Scientist: How does a small helical binder cover a largely hydrophobic surface while accommodating the charged groups around it? The target is a GST C-terminal domain-containing protein from Aphanomyces astaci, and the binder has 77 residues.

Target sequence: MHSGFSALRDTCNNIVGLRIKLHSTDNAFAADLARLSALIKQGLTSFGGPFLAGPTFTAADAMYCPVAFRFQTYGISVADADVNAYFDRLRNLTLMQEWEQVALAEPYRIQKYEDVARQVGVVVSDLRKA

Starting binder: MLDNLKKAFRGIYRKDPELAERLLRAFFELYDPEAAREIAKAAAEPPDDEEKAKKFAVEQLRRASGLPFSSFRFFRR

Predicted complex (target, then binder):
Amino acid sequence: MHSGFSALRDTCNNIVGLRIKLHSTDNAFAADLARLSALIKQGLTSFGGPFLAGPTFTAADAMYCPVAFRFQTYGISVADADVNAYFDRLRNLTLMQEWEQVALAEPYRIQKYEDVARQVGVVVSDLRKA
Amino acid sequence: MLDNLKKAFRGIYRKDPELAERLLRAFFELYDPEAAREIAKAAAEPPDDEEKAKKFAVEQLRRASGLPFSSFRFFRR
């Protein structure tokens, strides 16, 4: 039932405009965060940062940008400050900020994602324009 | 599909293939299988410079969010 990162995947969908306070998290969720944090930290440490494969942004970082925004929506942080800073760095890239503004203006809603978000937490704010 | 995603992580594969495999596996497990499949198609021709990698990230964000390609809709309004 739980394989790999399923707790994090199943709980936290990508809805960039919401800010959600999770009702609770369990040991599986915490284990997923810890495993993800260790992998990111190993890359940052081994390759010198500030990005996952070294000094420049690569496709590897691109694959993790959606995770960075999920952390923002659900108020997630890890214990490791360098890993939190890495995800913050991804979100603050100019093109990521520009994408975020386009996404905030999008009127389309995926009802399944909206429903799950409200099952797993309380919507603290909704930044979307439509 | 796996070969395409490995191309996205090639910079890490050259340095530490074990870490690259774990990051790739984490990617597969963090995403719904259908979303992962769509992203793998896009990775068939992975970006070869930093600015292209950032544009690639925008497309992955759109896919992961399930949003339509809304830029065309905004331009038509």
């Amino acid at each position: 039932m739980h394989s790999g990162f399923s707790a994090l995947r199943d709980t936290c969908n990508n809805i960039v405009g919401l800010r959600i306070k999770l009702h609770s998290t369990d040991n599986a969720f915490a284990a997923d965060l810890a495993r993800l944090s260790a992998l990111i930290k190993q890359g940052l440490t081994s390759f010198g940062g500030p990005f996952l494969a070294g000094p420049t942004f690569t496709a590897a970082d691109a694959m993790y940008c959606p995770v960075a925004f999920r952390f923002q929506t659900y108020g997630i942080s890890v214990a490791d400050a360098d890993v939190n800073a890495y995800f913050d760095r991804l979100r603050n890239l100019t093109l990521m900020q520009e994408w975020e503004q386009v996404a905030l203006a999008e009127p389309y809603r995926i009802q399944k994602y909206e429903d799950v978000a409200r099952q797993v937490g309380v919507v603290v704010s909704d930044l979307r324009k439509a | 599909m796996l070969d395409n995603l490995k191309k996205a992580f090639r910079g890490i594969y050259r340095k530490d293939p074990e870490l690259a495999e774990r990051l790739l596996r984490a990617f597969f497990e963090l995403y719904d299988p259908e979303a992962a499949r769509e992203i793998a198609k896009a990775a068939a021709e992975p970006p070869d410079d930093e600015e292209k990698a950032k544009k690639f990230a925008v497309e992955q964000l759109r896919r992961a969010s399930g949003l339509p390609f809304s830029s065309f809709r905004f331009f038509r309004r």

Colleague: Every structure and binding effect here is computed, and none is measured. Each variant is compared with the parent, the best design so far. Mutated residues belong to the binder, and the partners they touch belong to the target.

Scientist: What about Ala8Lys with Phe56Gly? Ala8 shares a backbone hydrogen bond with Ala60 and touches Met63, while Phe56 covers Ala59, Ala62 and Met63.

Colleague: The variant is far inferior by the score. Lys8 only grazes Ala59, and Gly56 holds no lasting contact. Both changes uncover the target's Met63, so either could be responsible.

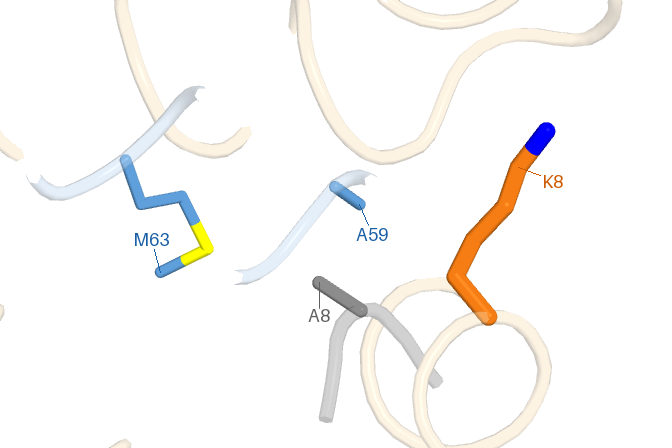
Ala8Lys near the target's Ala59 and Met63, with the old side chain gray, the new one orange and target residues blue. The close-ups each come from a single predicted structure, whose polar contacts are dashed; a bond that most other predictions lack is treated as absent in the text.

Scientist: And Tyr31Glu? This loop tyrosine rests against Pro66 and hydrogen-bonds to the backbone of Met63.

Colleague: The modelled interface improves, and this becomes the parent. Glu31 forms a salt bridge with Arg70, which probably outweighs the lost ring contact. The binder's Phe72 also reaches Trp99 and Val102.

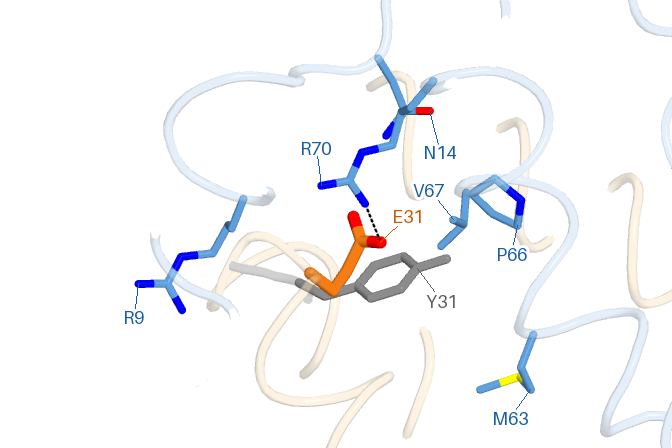
Tyr31Glu among the target's Asn14, Met63, Pro66 and Arg70.

Scientist: Next door is Leu30Lys. The leucine contacts Phe5, Leu8 and Leu36, and its backbone bonds to Arg70.

Colleague: That is predicted to bind much more weakly. Lys30 loses those contacts and lies near Arg9, so repulsion likely compounds the loss of hydrophobic packing.

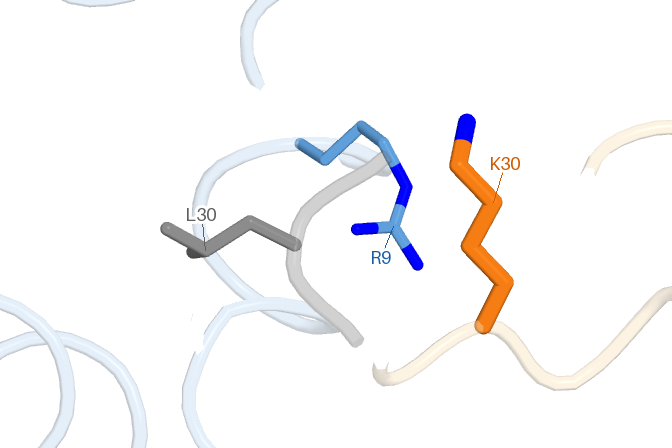
Leu30Lys near the target's Arg9, with the old binder laid onto the new pose.

Scientist: Take Gln60Ile with Ser65Asn. Gln60 only skims Ala62, Met63 and Pro66, and Ser65 is similarly loose against Asn14, Trp99, Ile110 and Tyr113.

Colleague: The calculation favors the pair, and both carry forward. Ile60 settles against Met63 and Pro66, while Asn65 meets Trp99 and bonds to the backbone of Val16. Each plausibly firms up a marginal contact, but their contributions cannot be separated.

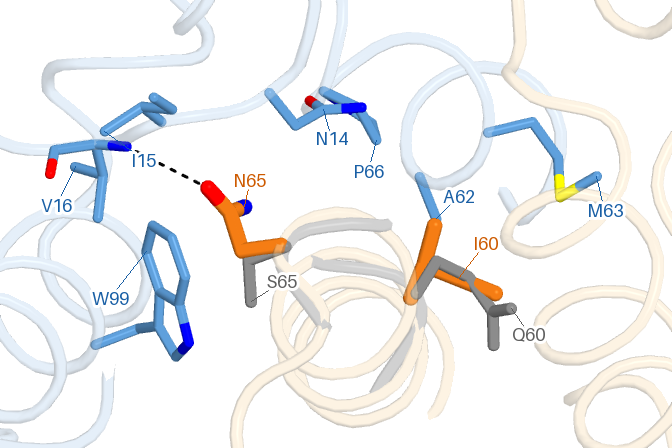
Ser65Asn and Gln60Ile with the target's Val16, Met63, Pro66 and Trp99.

Scientist: What if Asn65Gln lengthens that residue beside Val16 and Trp99, together with Asp32Tyr? Asp32 hardly reaches Arg9, Lys112 and Tyr113.

Colleague: The pair is predicted to be harmless, without gain, so the parent stays. Tyr32 contacts Arg9, Asn13 and Tyr113 and bonds to Arg9's backbone, while Gln65 keeps touching Val16 but loses the hydrogen bond. The changes may offset each other.

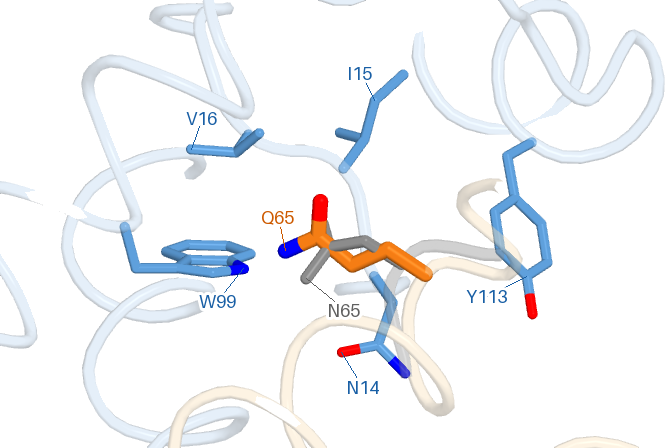
Asn65Gln beside the target's Asn14, Val16 and Trp99.

Scientist: How about Leu5Phe with Lys15Glu? Leu5 brushes Met63, and Lys15 lies against Phe47 and bonds to the backbone of Ala53.

Colleague: They are strongly disfavored, and the binder's placement becomes too uncertain to read contacts. Glutamate cannot donate lysine's hydrogen bond, but the bulkier phenylalanine could also be the cause.

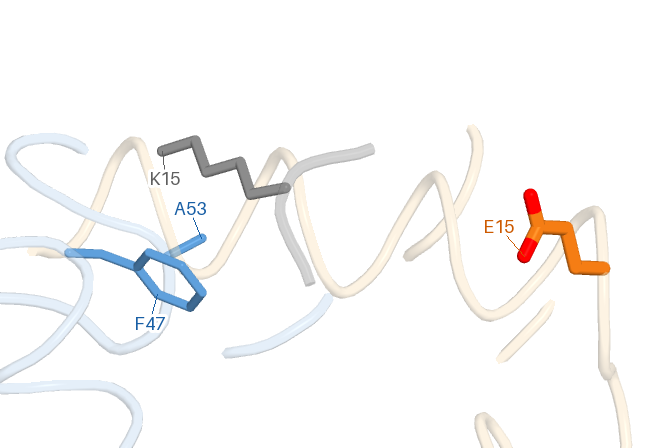
Lys15Glu near the target's Phe47 and Ala53, with the variant laid onto the earlier design's pose.

Scientist: Consider Lys55Arg with Phe72Leu. Lys55 scarcely meets Leu95, whereas Phe72 leans on Trp99 and Val102.

Colleague: The score is about level, leaving the parent in place. Arg55 remains marginal and Leu72 loses steady contact. The binder's Leu67 and Phe75 pick up Trp99 and Val102, perhaps compensating.

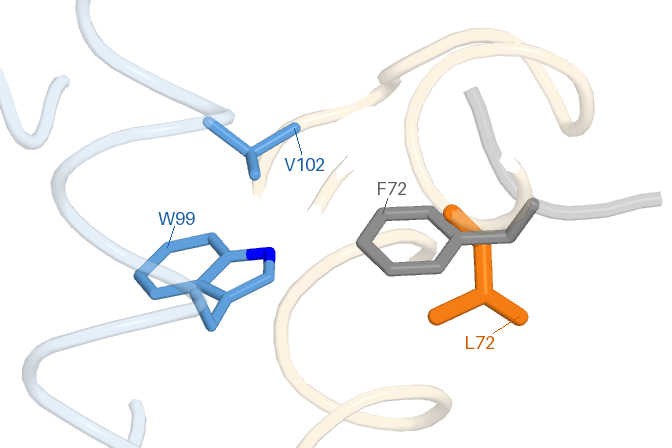
Phe72Leu beside the target's Trp99 and Val102.

Scientist: What happens with Leu19Gln and Ala26His? Leu19 touches Gln42 and Phe47, and Ala26 touches Phe5.

Colleague: The modelled interface deteriorates sharply. Gln19 hydrogen-bonds to Gln42 and Leu39's backbone, and His26 to Tyr64, but the binder's Ala8 loses Ala60 and Met63. The new polar bonds apparently cannot pay for the disturbed packing.

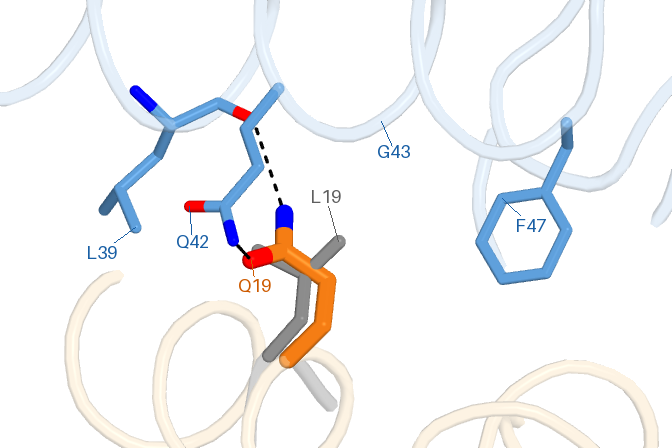
Leu19Gln among the target's Leu39, Gln42 and Phe47.

Scientist: Glu50Arg reverses a charge. Glu50 contacts Thr56 and Phe57 and bonds to the latter's backbone.

Colleague: The calculation has no real preference, so the parent stands. Arg50 only grazes both residues, suggesting that glutamate's contacts are dispensable.

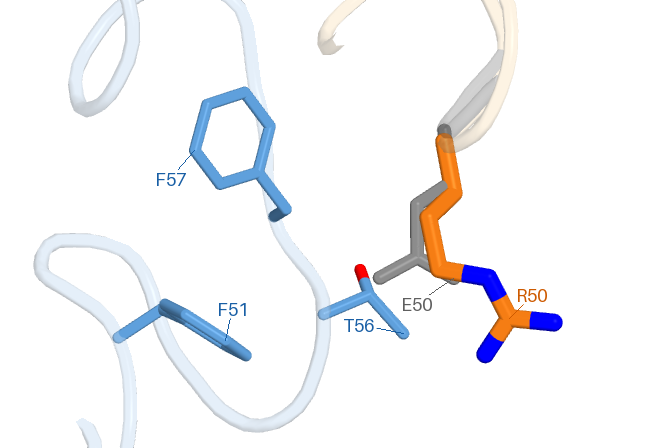
Glu50Arg near the target's Thr56 and Phe57.

Scientist: And Leu30Val with Lys54Leu? Leu30 sits against Phe5, Leu8 and Leu36, and Lys54 against Phe57.

Colleague: Predicted binding is about the same, and neither is kept. Val30 loses Leu36 but retains Phe5, Leu8 and the backbone bond to Arg70, while Leu54 still meets Phe57. A smaller hydrophobic residue seems sufficient at 30.

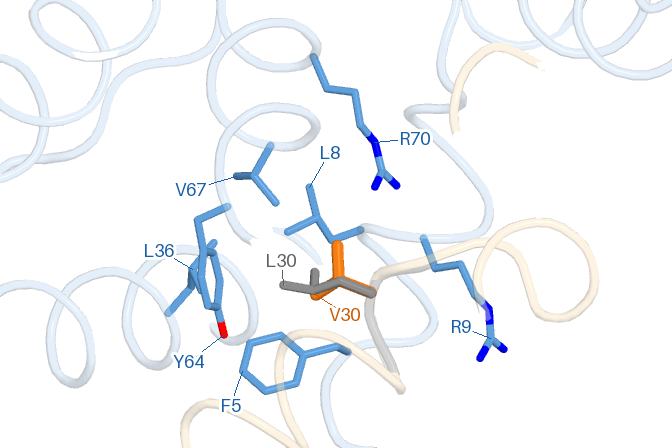
Leu30Val among the target's Phe5, Leu8, Leu36 and Arg70.

Scientist: What about Leu30Asp in that same patch, with Phe9Val? Phe9 covers Ala60, Met63 and Tyr64.

Colleague: This variant is inferior by the score. Asp30 only brushes Arg9, and Val9 reaches just Ala59 and Ala60. Either loss could matter, though the result fits position 30 preferring a hydrophobic residue to either charge.

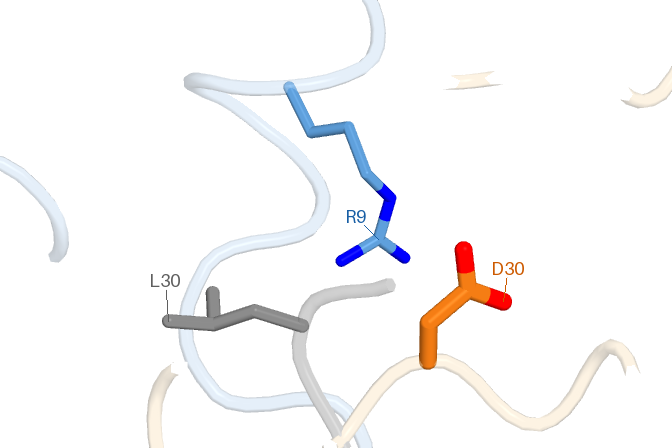
Leu30Asp near the target's Arg9, with the old binder laid onto the new pose.

Scientist: Ala53Met enlarges a binder residue that faces Phe57 and Thr58. How does it fare?

Colleague: It is predicted to be harmful. Met53 adds Ala59, but the binder's Ala8 loses Ala60 and Met63, and its Phe9 loses Tyr64. The extra bulk probably shifts the binder's first helix out of place.

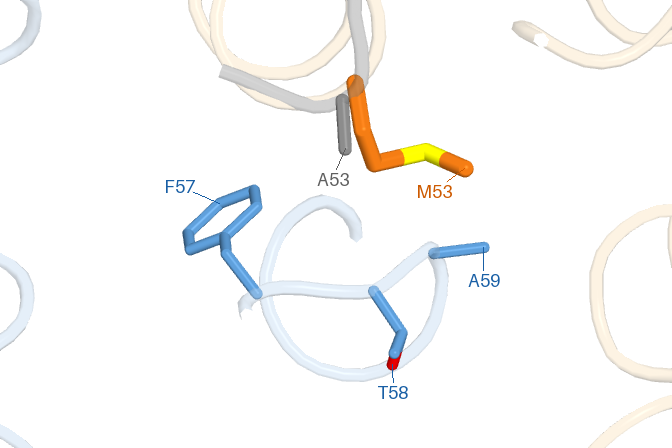
Ala53Met beside the target's Phe57, Thr58 and Ala59.

Scientist: And Arg22Met, where the arginine lies along Leu39?

Colleague: The modelled interface is essentially unchanged, as is the parent. Met22 also touches Leu39, so the nonpolar stretch of the side chain may matter more than its charge.

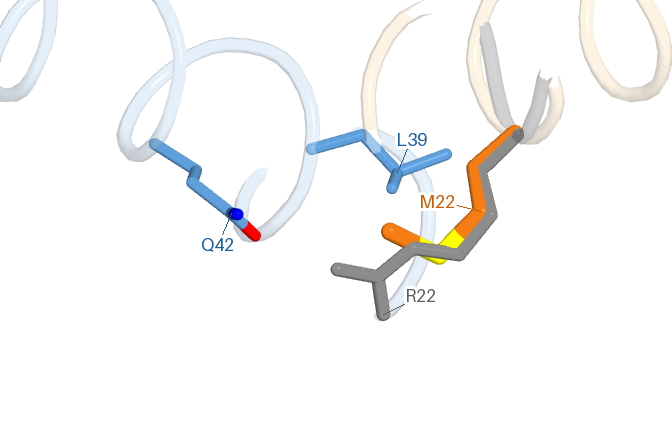
Arg22Met near the target's Leu39 and Gln42.

Scientist: Take Glu50Ser with Ala57Ile. Glu50 meets Thr56 and Phe57, while Ala57 nestles among Phe57, Ala62 and Met96.

Colleague: The calculation heavily disfavors them. Ser50 loses contact, and Ile57 adds Leu95, but the binder's Phe56 comes off Met63 and its Val58 off Trp99. Since arginine is tolerated at 50, crowding by isoleucine is the likelier cause, though it is not isolated.

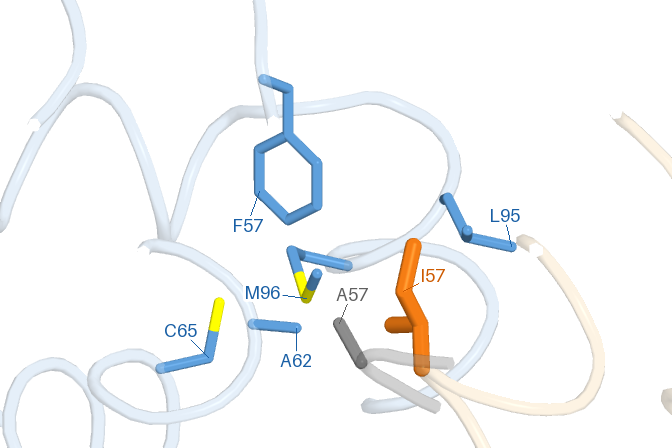
Ala57Ile among the target's Phe57, Ala62, Leu95 and Met96.

Scientist: What about Lys54Leu with Leu67Phe? Lys54 touches Phe57, and Leu67, in a loop, touches Ala103 and Glu106.

Colleague: The variant is predicted to bind more tightly and becomes the parent. Leu54 keeps Phe57, and Phe67 adds Trp99 to the old partners. Aromatic packing is a plausible reason, but neither mutation appears alone, so they share the credit.

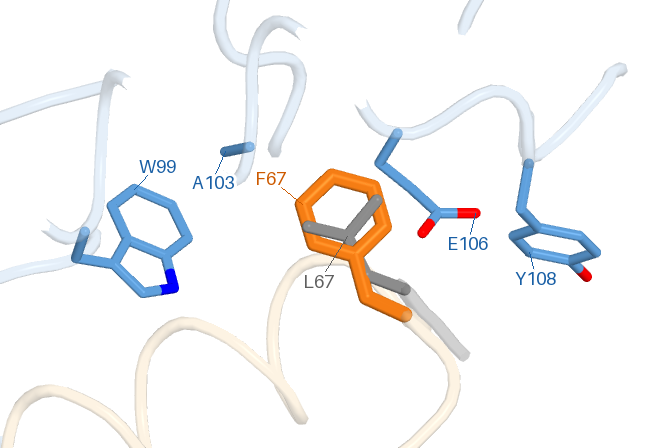
Leu67Phe beside the target's Trp99, Ala103 and Glu106.

Scientist: And Asp32Glu with Leu61Lys? Asp32 now pairs with Lys112 and bonds to Tyr113, while Leu61 contacts Cys65, Pro66, Phe69 and Trp99.

Colleague: They are predicted to be harmless, but do not displace the parent. Glu32 keeps the salt bridge, and Lys61 keeps leucine's partners and adds Met96, presumably using its hydrocarbon stem.

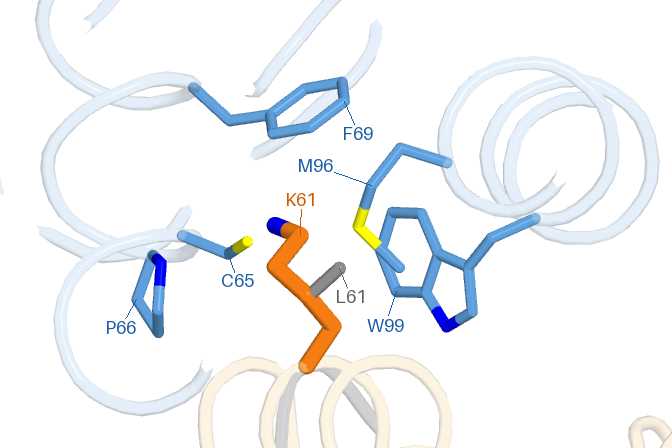
Leu61Lys among the target's Cys65, Pro66, Phe69, Met96 and Trp99.

Scientist: How about Glu29Tyr? Glu29 touches Ser3 and Phe5 and bonds to Gly4's backbone, while its own backbone bonds to Arg9.

Colleague: It is neither superior nor inferior by the score, so glutamate stays. Tyr29 retains Ser3 and Phe5 without either hydrogen bond, suggesting those bonds add little.

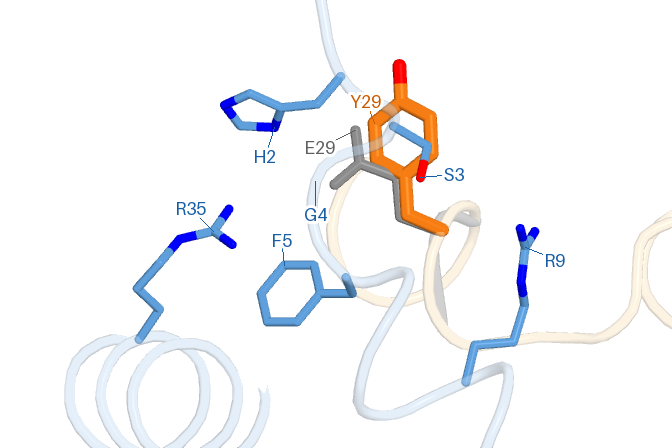
Glu29Tyr near the target's Ser3, Gly4, Phe5 and Arg9.

Scientist: Consider Lys15Gln with Leu61Gly. Lys15 engages Phe47 and Ala53's backbone, and Leu61 spans Cys65, Pro66, Phe69 and Trp99.

Colleague: Predicted binding hardly moves, and the parent remains. Gln15 preserves both interactions, as a hydrogen-bond donor can. Gly61 merely grazes Trp99, and the contacts do not explain why that loss is tolerated.

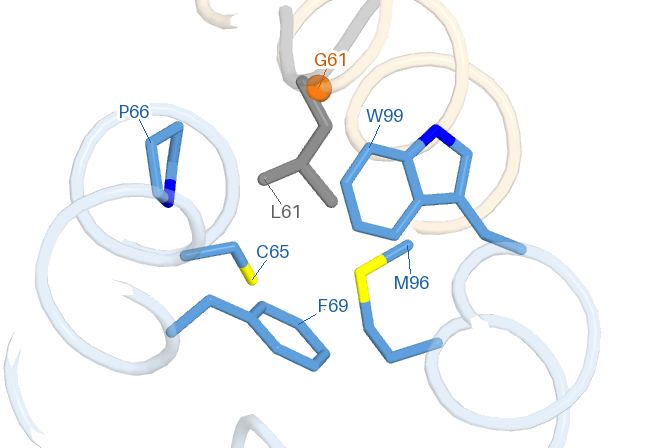
Leu61Gly near the target's Cys65, Pro66, Phe69 and Trp99.

Scientist: And Phe56Tyr, adding a hydroxyl to the ring over Ala59, Ala62 and Met63?

Colleague: The calculation is indifferent, so phenylalanine stays. Tyr56 keeps both alanines but loses Met63, and retaining the ring may be enough.

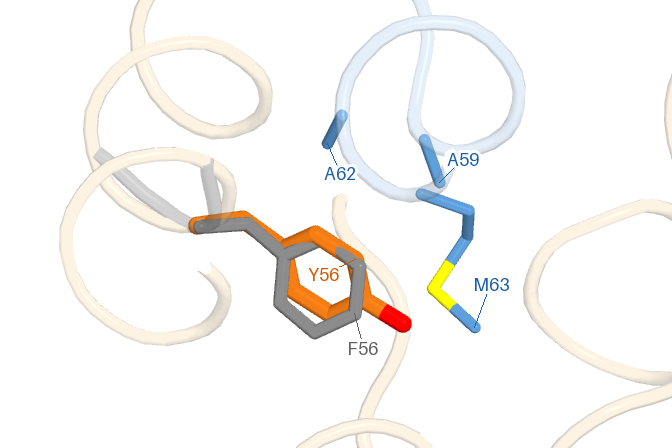
Phe56Tyr beside the target's Ala59, Ala62 and Met63.

Scientist: Which design is best overall?

Colleague: The one carrying Tyr31Glu, Lys54Leu, Gln60Ile, Ser65Asn and Leu67Phe. It is far superior to the start by the score, with a confidently modelled interface, although Asn65's earlier contacts do not persist in it.

Final binder: MLDNLKKAFRGIYRKDPELAERLLRAFFELEDPEAAREIAKAAAEPPDDEEKALKFAVEILRRANGFPFSSFRFFRR

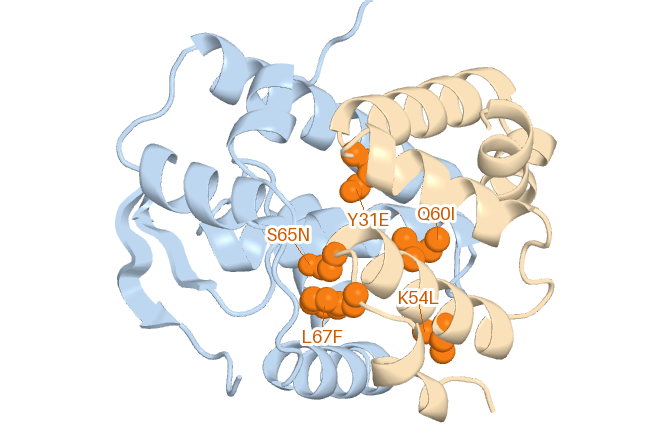
The final complex, with the target pale blue, the binder pale orange and side chains that differ from the start as orange spheres.

Scientist: So what does this target want from a binder?

Colleague: The predictions favor nonpolar cover over the target's Ala59 to Pro66, supplied by the binder's Ala8, Phe9, Phe56 and Ile60. They favor a hydrophobic residue at binder position 30, facing Phe5 and Leu8, and an acid at 31, facing Arg70. Binder positions 53 and 57 appear best kept small, with a hydrogen-bond donor at 15, leucine at 19 and perhaps an aromatic ring at 67 against Trp99. Evidence from paired mutations remains tentative.

Binder positions 22, 29, 50 and 61 tolerate the substitutions that leave predicted binding level. The calculations argue against charge at 30, bulk at the tight alanines, and new contacts gained by pulling the binder's first helix away from the target's Ala60, Met63 and Tyr64.